# A nanobody against an Iodobacter RelE/ParE-family toxin, mutation by mutation

The residue to look at first is a methionine on one of the target's helices. It sits among leucines and a phenylalanine, a greasy patch bordered by charged lysine and glutamate side chains. The target is a type II toxin-antitoxin system toxin of the RelE/ParE family, from Iodobacter, and the binder is a nanobody (VHH).

Target sequence: MRLELTQQALSDMQSHAVQYQQQAPELTERFLAELMHGFKLIESIPTAFQLIDETRRRYVVRGFPFLLLYRVDMVNEVVYLLRVYHQRQSYH

Starting nanobody: QVQLQESGGGLVQPGGSLRLSCAASGSVSDDWAFGWYRQDPGKGRELVALIYNPELIFYAGSVKGRFTISRDNAKNTVYLEMSSLKPEDTAVYYCNAADVSLGGPGERFWGQGTQVTVSS

Numbering runs sequentially along each chain, so the nanobody numbers are not Kabat or IMGT positions. Every structure and verdict here is a prediction model's reading of the interface, not a bench measurement, and whether any of these designs really binds is unknown.

That methionine is Met36. In the starting model, the nanobody's Leu50, Tyr52 and Val100 all pack against it. Nearby, CDR2 residues Leu56 and Phe58 cover more of the greasy surface, including the target's Leu5, Phe39, Met13 and Leu32. Two salt bridges flank the patch: the nanobody's Asp31 with the target's Lys40, and its Arg108 with the target's Glu29. Each variant below is compared with the baseline, meaning the best design so far.

## 1. D31W/L56I/F58R

This variant is predicted to be deleterious, so the baseline stays. Before the change, Asp31 pairs with the target's Lys40, Leu56 packs on Leu5 and Phe39, and Phe58 lies over Met13, Gln14, Ala17 and Leu32. The model gives no trustworthy placement for the replacements. A likely reason is that D31W removes a charge partner while F58R puts a charge on a greasy surface, but the three effects can't be separated.

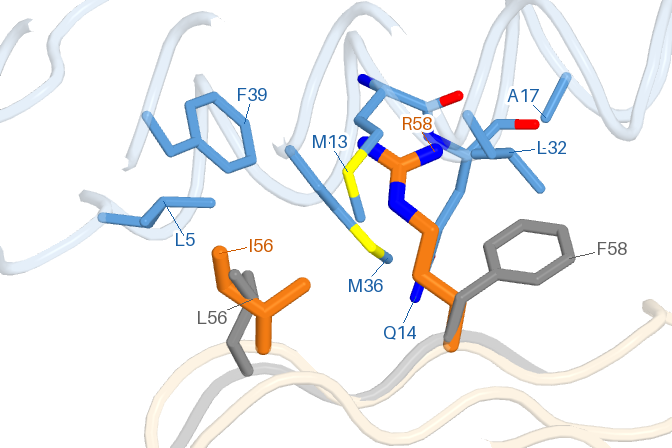
Close-up of F58R and L56I, old side chains gray and new ones orange, laid onto the earlier design's pose with the target's Leu5, Met13, Gln14, Ala17, Leu32, Met36 and Phe39 in blue. In every panel, a dashed line is a polar contact in that particular model; the text goes by what most predictions agree on, which may be fewer bonds.

## 2. L50I/Y52L

By the score, this double variant is inferior to the baseline, which is kept. In CDR2, Leu50 packs on the target's Leu32 and Met36, and Tyr52 also packs on Met36. Neither new side chain can be placed with confidence. Both stay hydrophobic, so greasiness alone doesn't seem to be enough; the loss of tyrosine's aromatic ring may matter.

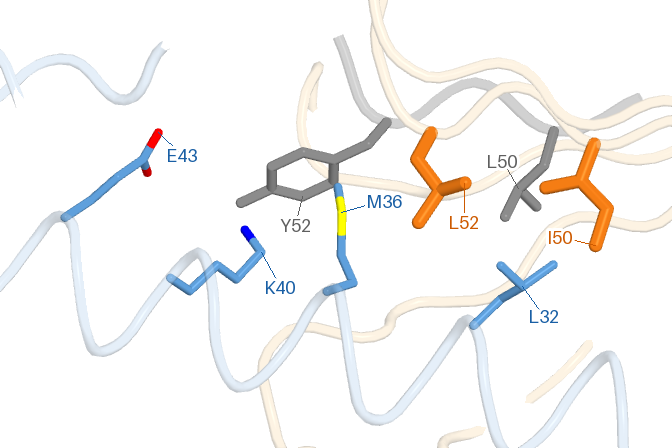
Close-up of L50I and Y52L with the target's Leu32, Met36, Lys40 and Glu43.

## 3. E55R/G104S

The pair outperforms the baseline in silico and becomes the new one. Glu55, in CDR2, has no lasting contact with the target, and Arg55 only comes near Leu10. In CDR3, Ser104 stays loosely near Glu34 and Arg62, much as Gly104 did. The clearer gains are elsewhere: the nanobody's Ala33 now packs on Met36, Phe58 reaches Val18, and Tyr59 makes a backbone hydrogen bond to Gln14. The direct contacts don't explain the improvement, nor show which mutation matters more.

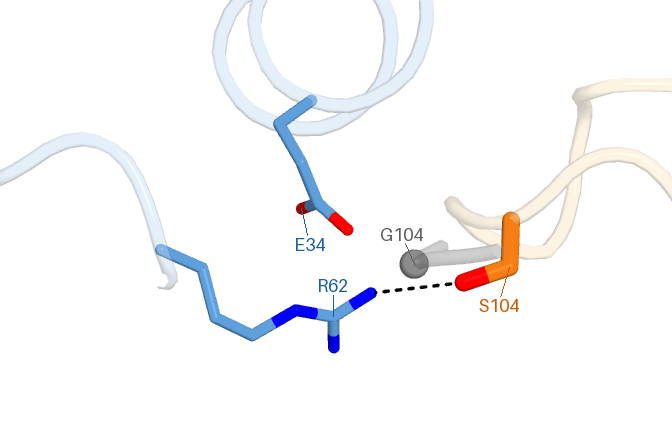
Close-up of G104S with the target's Glu34 and Arg62.

## 4. F58Y/S104Y/R108K

Taken together, these mutations are predicted to be neutral, and the baseline is unchanged. Tyr58 keeps Ala17 and Leu32 but gives up Gln14 and Val18. Tyr104 gains packing on the target's Glu29, Arg30 and Ala33, plus a backbone hydrogen bond to Glu34. Lys108 preserves the salt bridge with Glu29, as its positive charge would suggest. Gains and losses may roughly cancel.

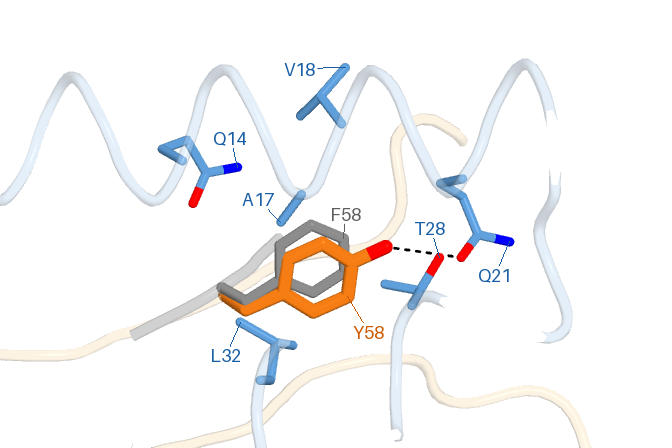
Close-up of F58Y with the target's Gln14, Ala17, Val18, Gln21, Thr28 and Leu32.

## 5. A33S/F58A/R108N

Here the prediction is strongly deleterious, and the baseline holds. It has the nanobody's Ala33 on Met36, Phe58 across Gln14, Ala17, Val18 and Leu32, and Arg108 paired with Glu29. None of the three new side chains gets a reliable placement. F58A removes most of a large hydrophobic side chain and R108N removes a positive charge, so either could plausibly contribute.

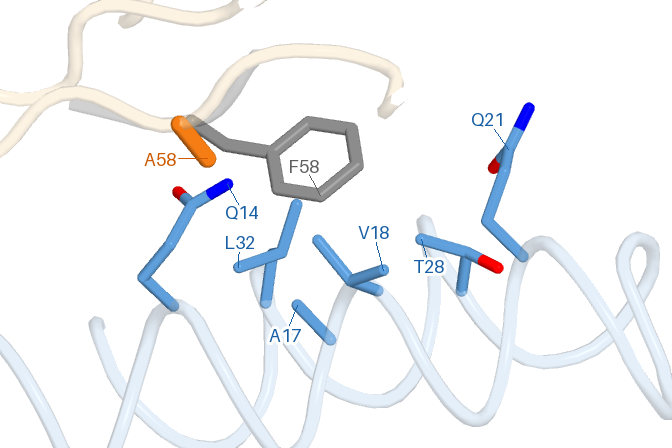
Close-up of F58A, laid onto the earlier design's pose, with the target's Gln14, Ala17, Val18, Gln21, Thr28 and Leu32.

## 6. D31N/F58Y

This variant underperforms in silico by a wide margin, so neither mutation is carried forward. Asp31 forms a salt bridge with the target's Lys40; asparagine is similar in size but has no charge. F58Y was part of the neutral variant 4, which makes the lost charge at 31 the likelier problem, though nothing here tests it alone. The model is unsure where either new side chain goes.

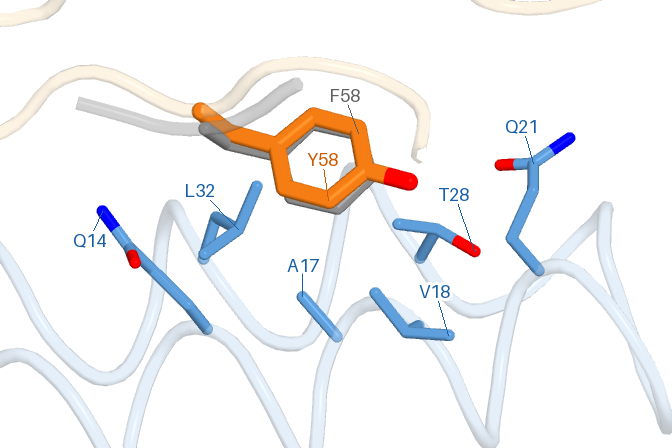
Close-up of F58Y in the D31N/F58Y variant, with the target's Gln14, Ala17, Val18, Gln21, Thr28 and Leu32.

## 7. A33P/V100A/G103Q

The score places this triple variant below the baseline, which remains in place. Pro33 still packs on the target's Met36, but Ala100 loses Val100's packing there and merely comes near Lys40. Gln103 finds no stable partner. Arg55 gains a salt bridge with Glu4, while Phe58 loses Val18 and Tyr59 loses its backbone hydrogen bond to Gln14. The smaller side chain at 100 probably leaves Met36 less well covered.

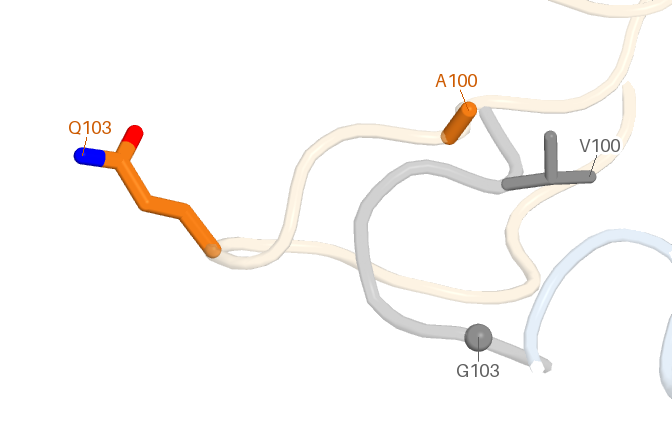
Close-up of G103Q and V100A, the old binder laid onto the new pose, with no target residue close enough to be drawn.

## 8. Y52D/R108V

Predicted to be highly deleterious, this pair leaves the baseline as it was. Tyr52 packs on the target's Met36, and Arg108 makes the salt bridge with Glu29. The replacements have no dependable modelled position. Y52D swaps an aromatic ring for a charge beside a greasy methionine, and R108V leaves Glu29 without its positive partner; both are plausible causes.

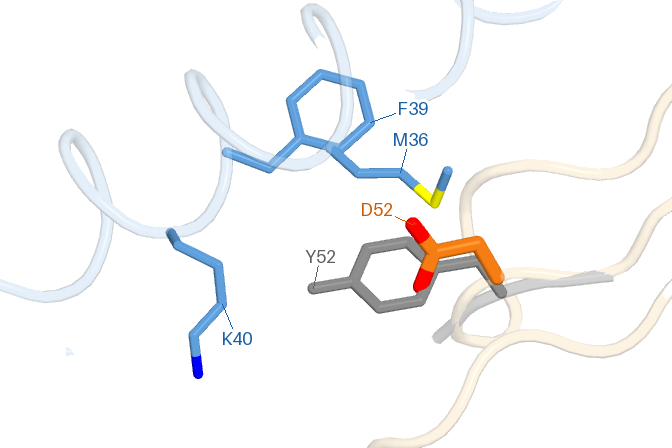
Close-up of Y52D, laid onto the earlier design's pose, with the target's Met36, Phe39 and Lys40.

## 9. A33I/Y52I/L102Y

Far inferior by the score, this variant is not adopted. The nanobody's Ala33 and Tyr52 both pack on Met36 in the baseline, while Leu102 only hovers near His37. The new side chains can't be located with confidence. Tyr52 again loses its aromatic ring, and A33I adds bulk at a close contact, so the fault may lie with either, or with the combination.

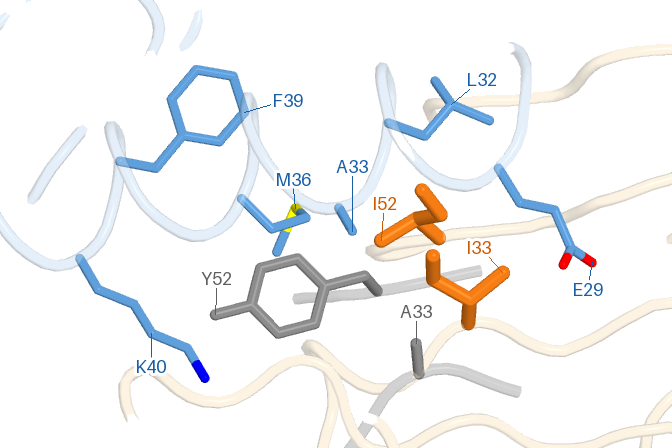
Close-up of Y52I and A33I with the target's Glu29, Leu32, Ala33, Met36, Phe39 and Lys40.

## 10. F58Y/S104R

This combination is predicted to be deleterious, and the baseline carries on. Phe58 loses its confidently modelled packing on Gln14, Ala17, Val18 and Leu32. Ser104 sits loosely near Glu34 and Arg62, and no clear placement emerges for Arg104. Since F58Y was also present in neutral variant 4, a second positive charge near Arg62 is a reasonable suspect, but not an isolated one.

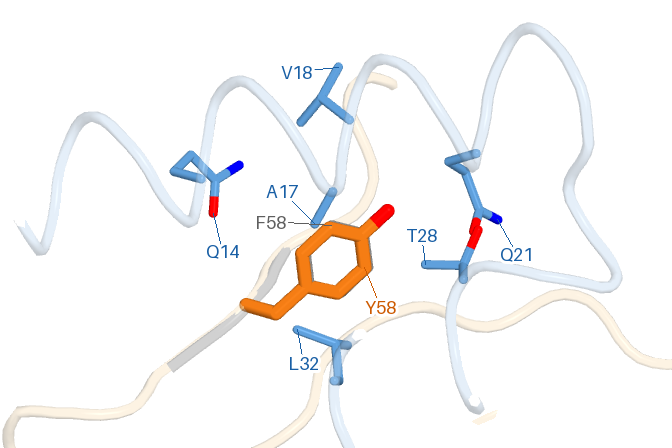
Close-up of F58Y in the F58Y/S104R variant, laid onto the earlier design's pose, with the target's Gln14, Ala17, Val18, Gln21, Thr28 and Leu32.

## 11. L56I/F58L

The pair is far superior to the baseline by the score and replaces it. Ile56 packs on the target's Leu5, Met36 and Phe39, where Leu56 had Met13 and Phe39. Leu58 packs only on Met13, fewer partners than Phe58 had. Meanwhile, the nanobody's Asn96 gains packing and a hydrogen bond with Glu29. The smaller side chain at 58 may let the interface settle better, but the contacts don't prove it, and L56I also appeared in losing variant 1.

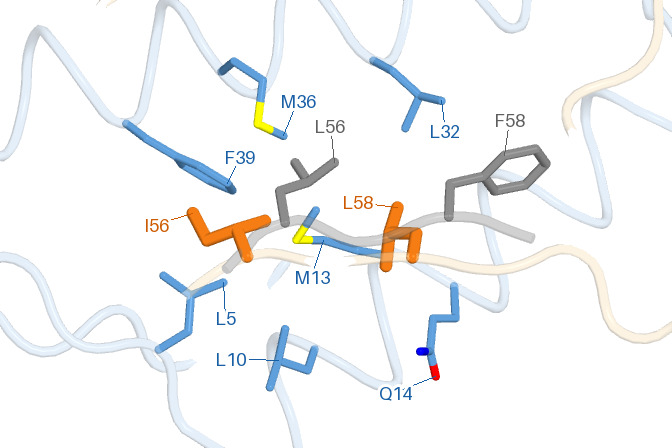
Close-up of F58L and L56I with the target's Leu5, Leu10, Met13, Gln14, Leu32, Met36 and Phe39.

## 12. R55Y/V100Y/L102W

This variant falls far short of the baseline in silico, so all three mutations are dropped. Tyr55 trades Arg55's hydrogen bond to the backbone of Leu3 for packing on Leu5 and a hydrogen bond to Glu43. Tyr100 keeps Met36 and Ala33 but loses His37, while Trp102 gives up its packing on Lys40 and Leu41. Framework contacts from Tyr37 and Leu47 disappear too. Three large aromatics may simply be too much bulk.

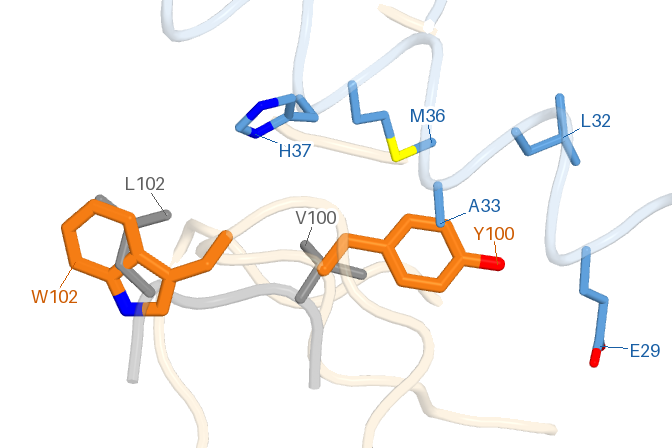
Close-up of V100Y and L102W, the old binder laid onto the new pose, with the target's Glu29, Leu32, Ala33, Met36 and His37.

## 13. S29F/L58W

Despite its added contacts, this variant is predicted to be deleterious, and the baseline stands. Trp58 spreads over Gln14, Ala17, Val18, Gln21, Thr28 and Leu32, whereas Leu58 touches mainly Met13. Phe29, like Ser29, has no lasting contact. Elsewhere, Asp31 loses packing on Lys40, Leu47 loses Leu32 and Ile56 loses Met36. Tryptophan's size may gain surface at its neighbors' expense.

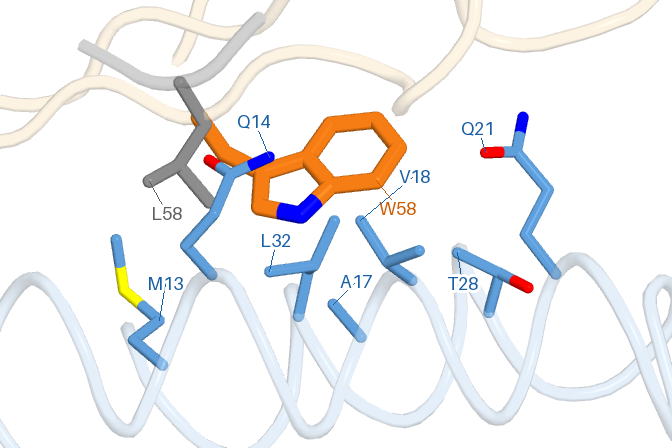
Close-up of L58W with the target's Met13, Gln14, Ala17, Val18, Gln21, Thr28 and Leu32.

## 14. D30S/N53S/L102Y

These mutations are predicted to be beneficial together, and they form the new baseline. Positions 30 and 53 have no stable target contact before or after. Tyr102 packs on the target's Leu41 and Ile45, replacing Leu102's contacts with Lys40 and Leu41. Tyr52 also gains packing on Lys40 and hydrogen bonds to its backbone and to Glu43. An aromatic ring seems to suit position 102 here, although L102Y was also in losing variant 9.

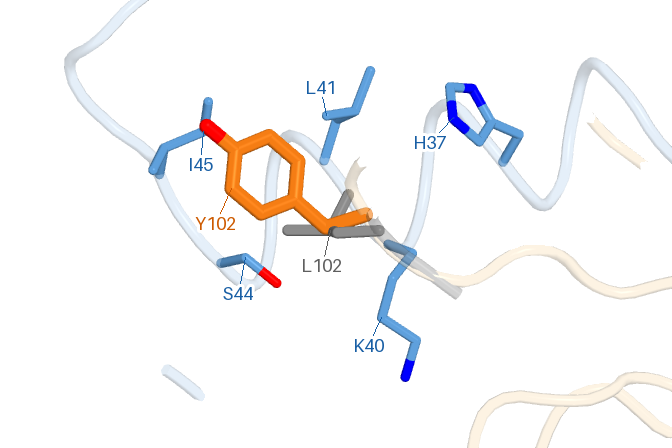
Close-up of L102Y with the target's His37, Lys40, Leu41, Ser44 and Ile45.

## 15. Y52D/R108Y

By the score, this variant is far inferior, and the baseline is retained. Tyr52 now packs on Met36, Phe39 and Lys40 and hydrogen-bonds to Glu43; Arg108 packs on Glu29, Arg30 and Ala33 and keeps its salt bridge with Glu29. Neither replacement is placed reliably. Asp52 would bring a negative charge towards Glu43, while Tyr108 lacks the positive charge that pairs with Glu29.

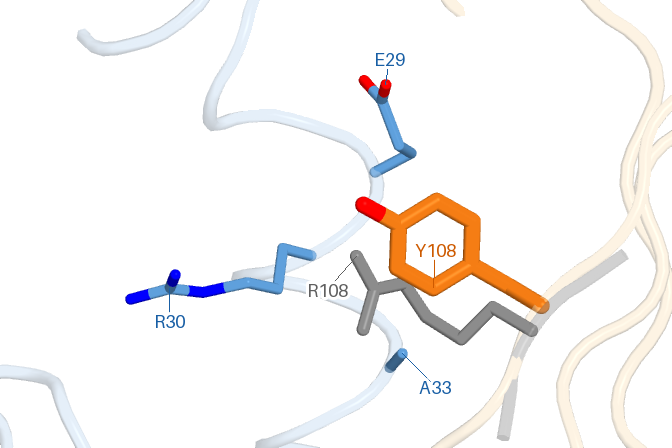
Close-up of R108Y with the target's Glu29, Arg30 and Ala33.

## 16. Y52T/G103S/R108L

The prediction is again strongly deleterious, and the baseline survives. Thr52 has no ring to cover Met36 and Phe39, and Leu108 can't form a salt bridge with Glu29. Gly103 only skirts His37, so its change to serine is harder to judge. No confident placement is available for any of the three.

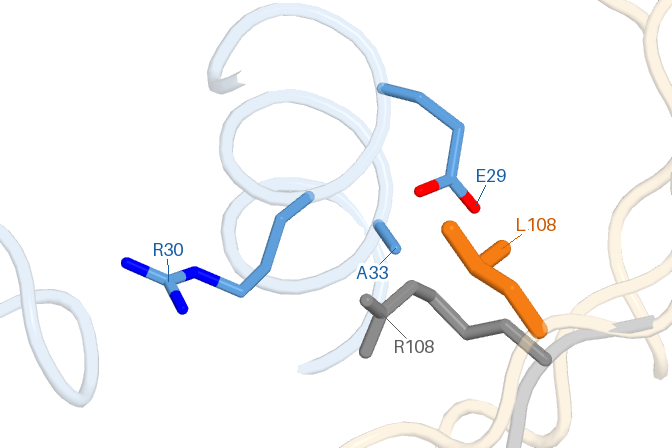
Close-up of R108L, laid onto the earlier design's pose, with the target's Glu29, Arg30 and Ala33.

The best design overall is therefore variant 14, which carries D30S/N53S/E55R/L56I/F58L/L102Y/G104S relative to the start and is predicted to be far superior to it.

Final nanobody: QVQLQESGGGLVQPGGSLRLSCAASGSVSSDWAFGWYRQDPGKGRELVALIYSPRIILYAGSVKGRFTISRDNAKNTVYLEMSSLKPEDTAVYYCNAADVSYGSPGERFWGQGTQVTVSS

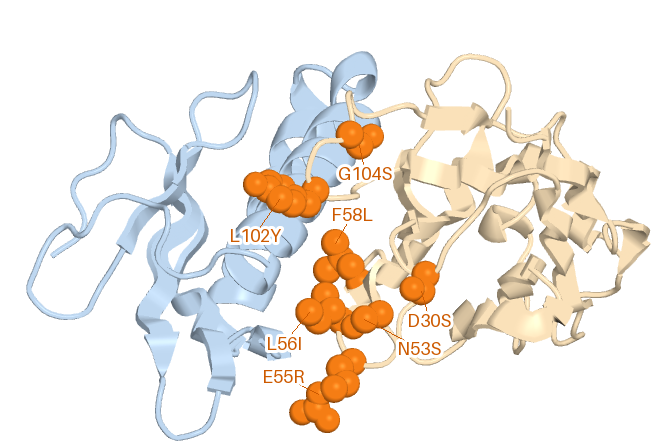
The whole final complex, target pale blue and binder pale orange, with the side chains that differ from the start shown as orange spheres.

## What this target wants from a binder

The predictions favor an aromatic cap over the target's Met36 and Phe39. Tyr52 fills that role, and every variant replacing it, with Leu, Ile, Thr or Asp, loses, though always alongside other mutations. Around it, they favor keeping compact hydrophobics: Leu50, Ala33 and Val100.

At position 108, they favor a positive charge facing Glu29. Arginine is the safe choice and lysine is tolerated in a neutral combination, while Asn, Val, Tyr and Leu appear only in heavily losing ones. Asp31, opposite Lys40, looks similarly worth keeping, since both variants that remove its charge do worse.

For the greasy surface near Met13 and Leu5, the best-supported pair is Leu58 with Ile56. Arg, Ala and Trp at 58 all appear in losing variants, and Tyr gives mixed results. Tyr102 suits Leu41 and Ile45 in the final context, but tryptophan there loses in combination.

Small residues look preferable at 103 and 104, although Tyr104 is tolerated in one neutral variant. Arg55 arrives with an improvement but ends up near the target's Arg2, a like charge that remains a possible weak spot. Above all, the predictions advise against trading charge partners for neutral side chains, or adding bulk just to collect more contacts.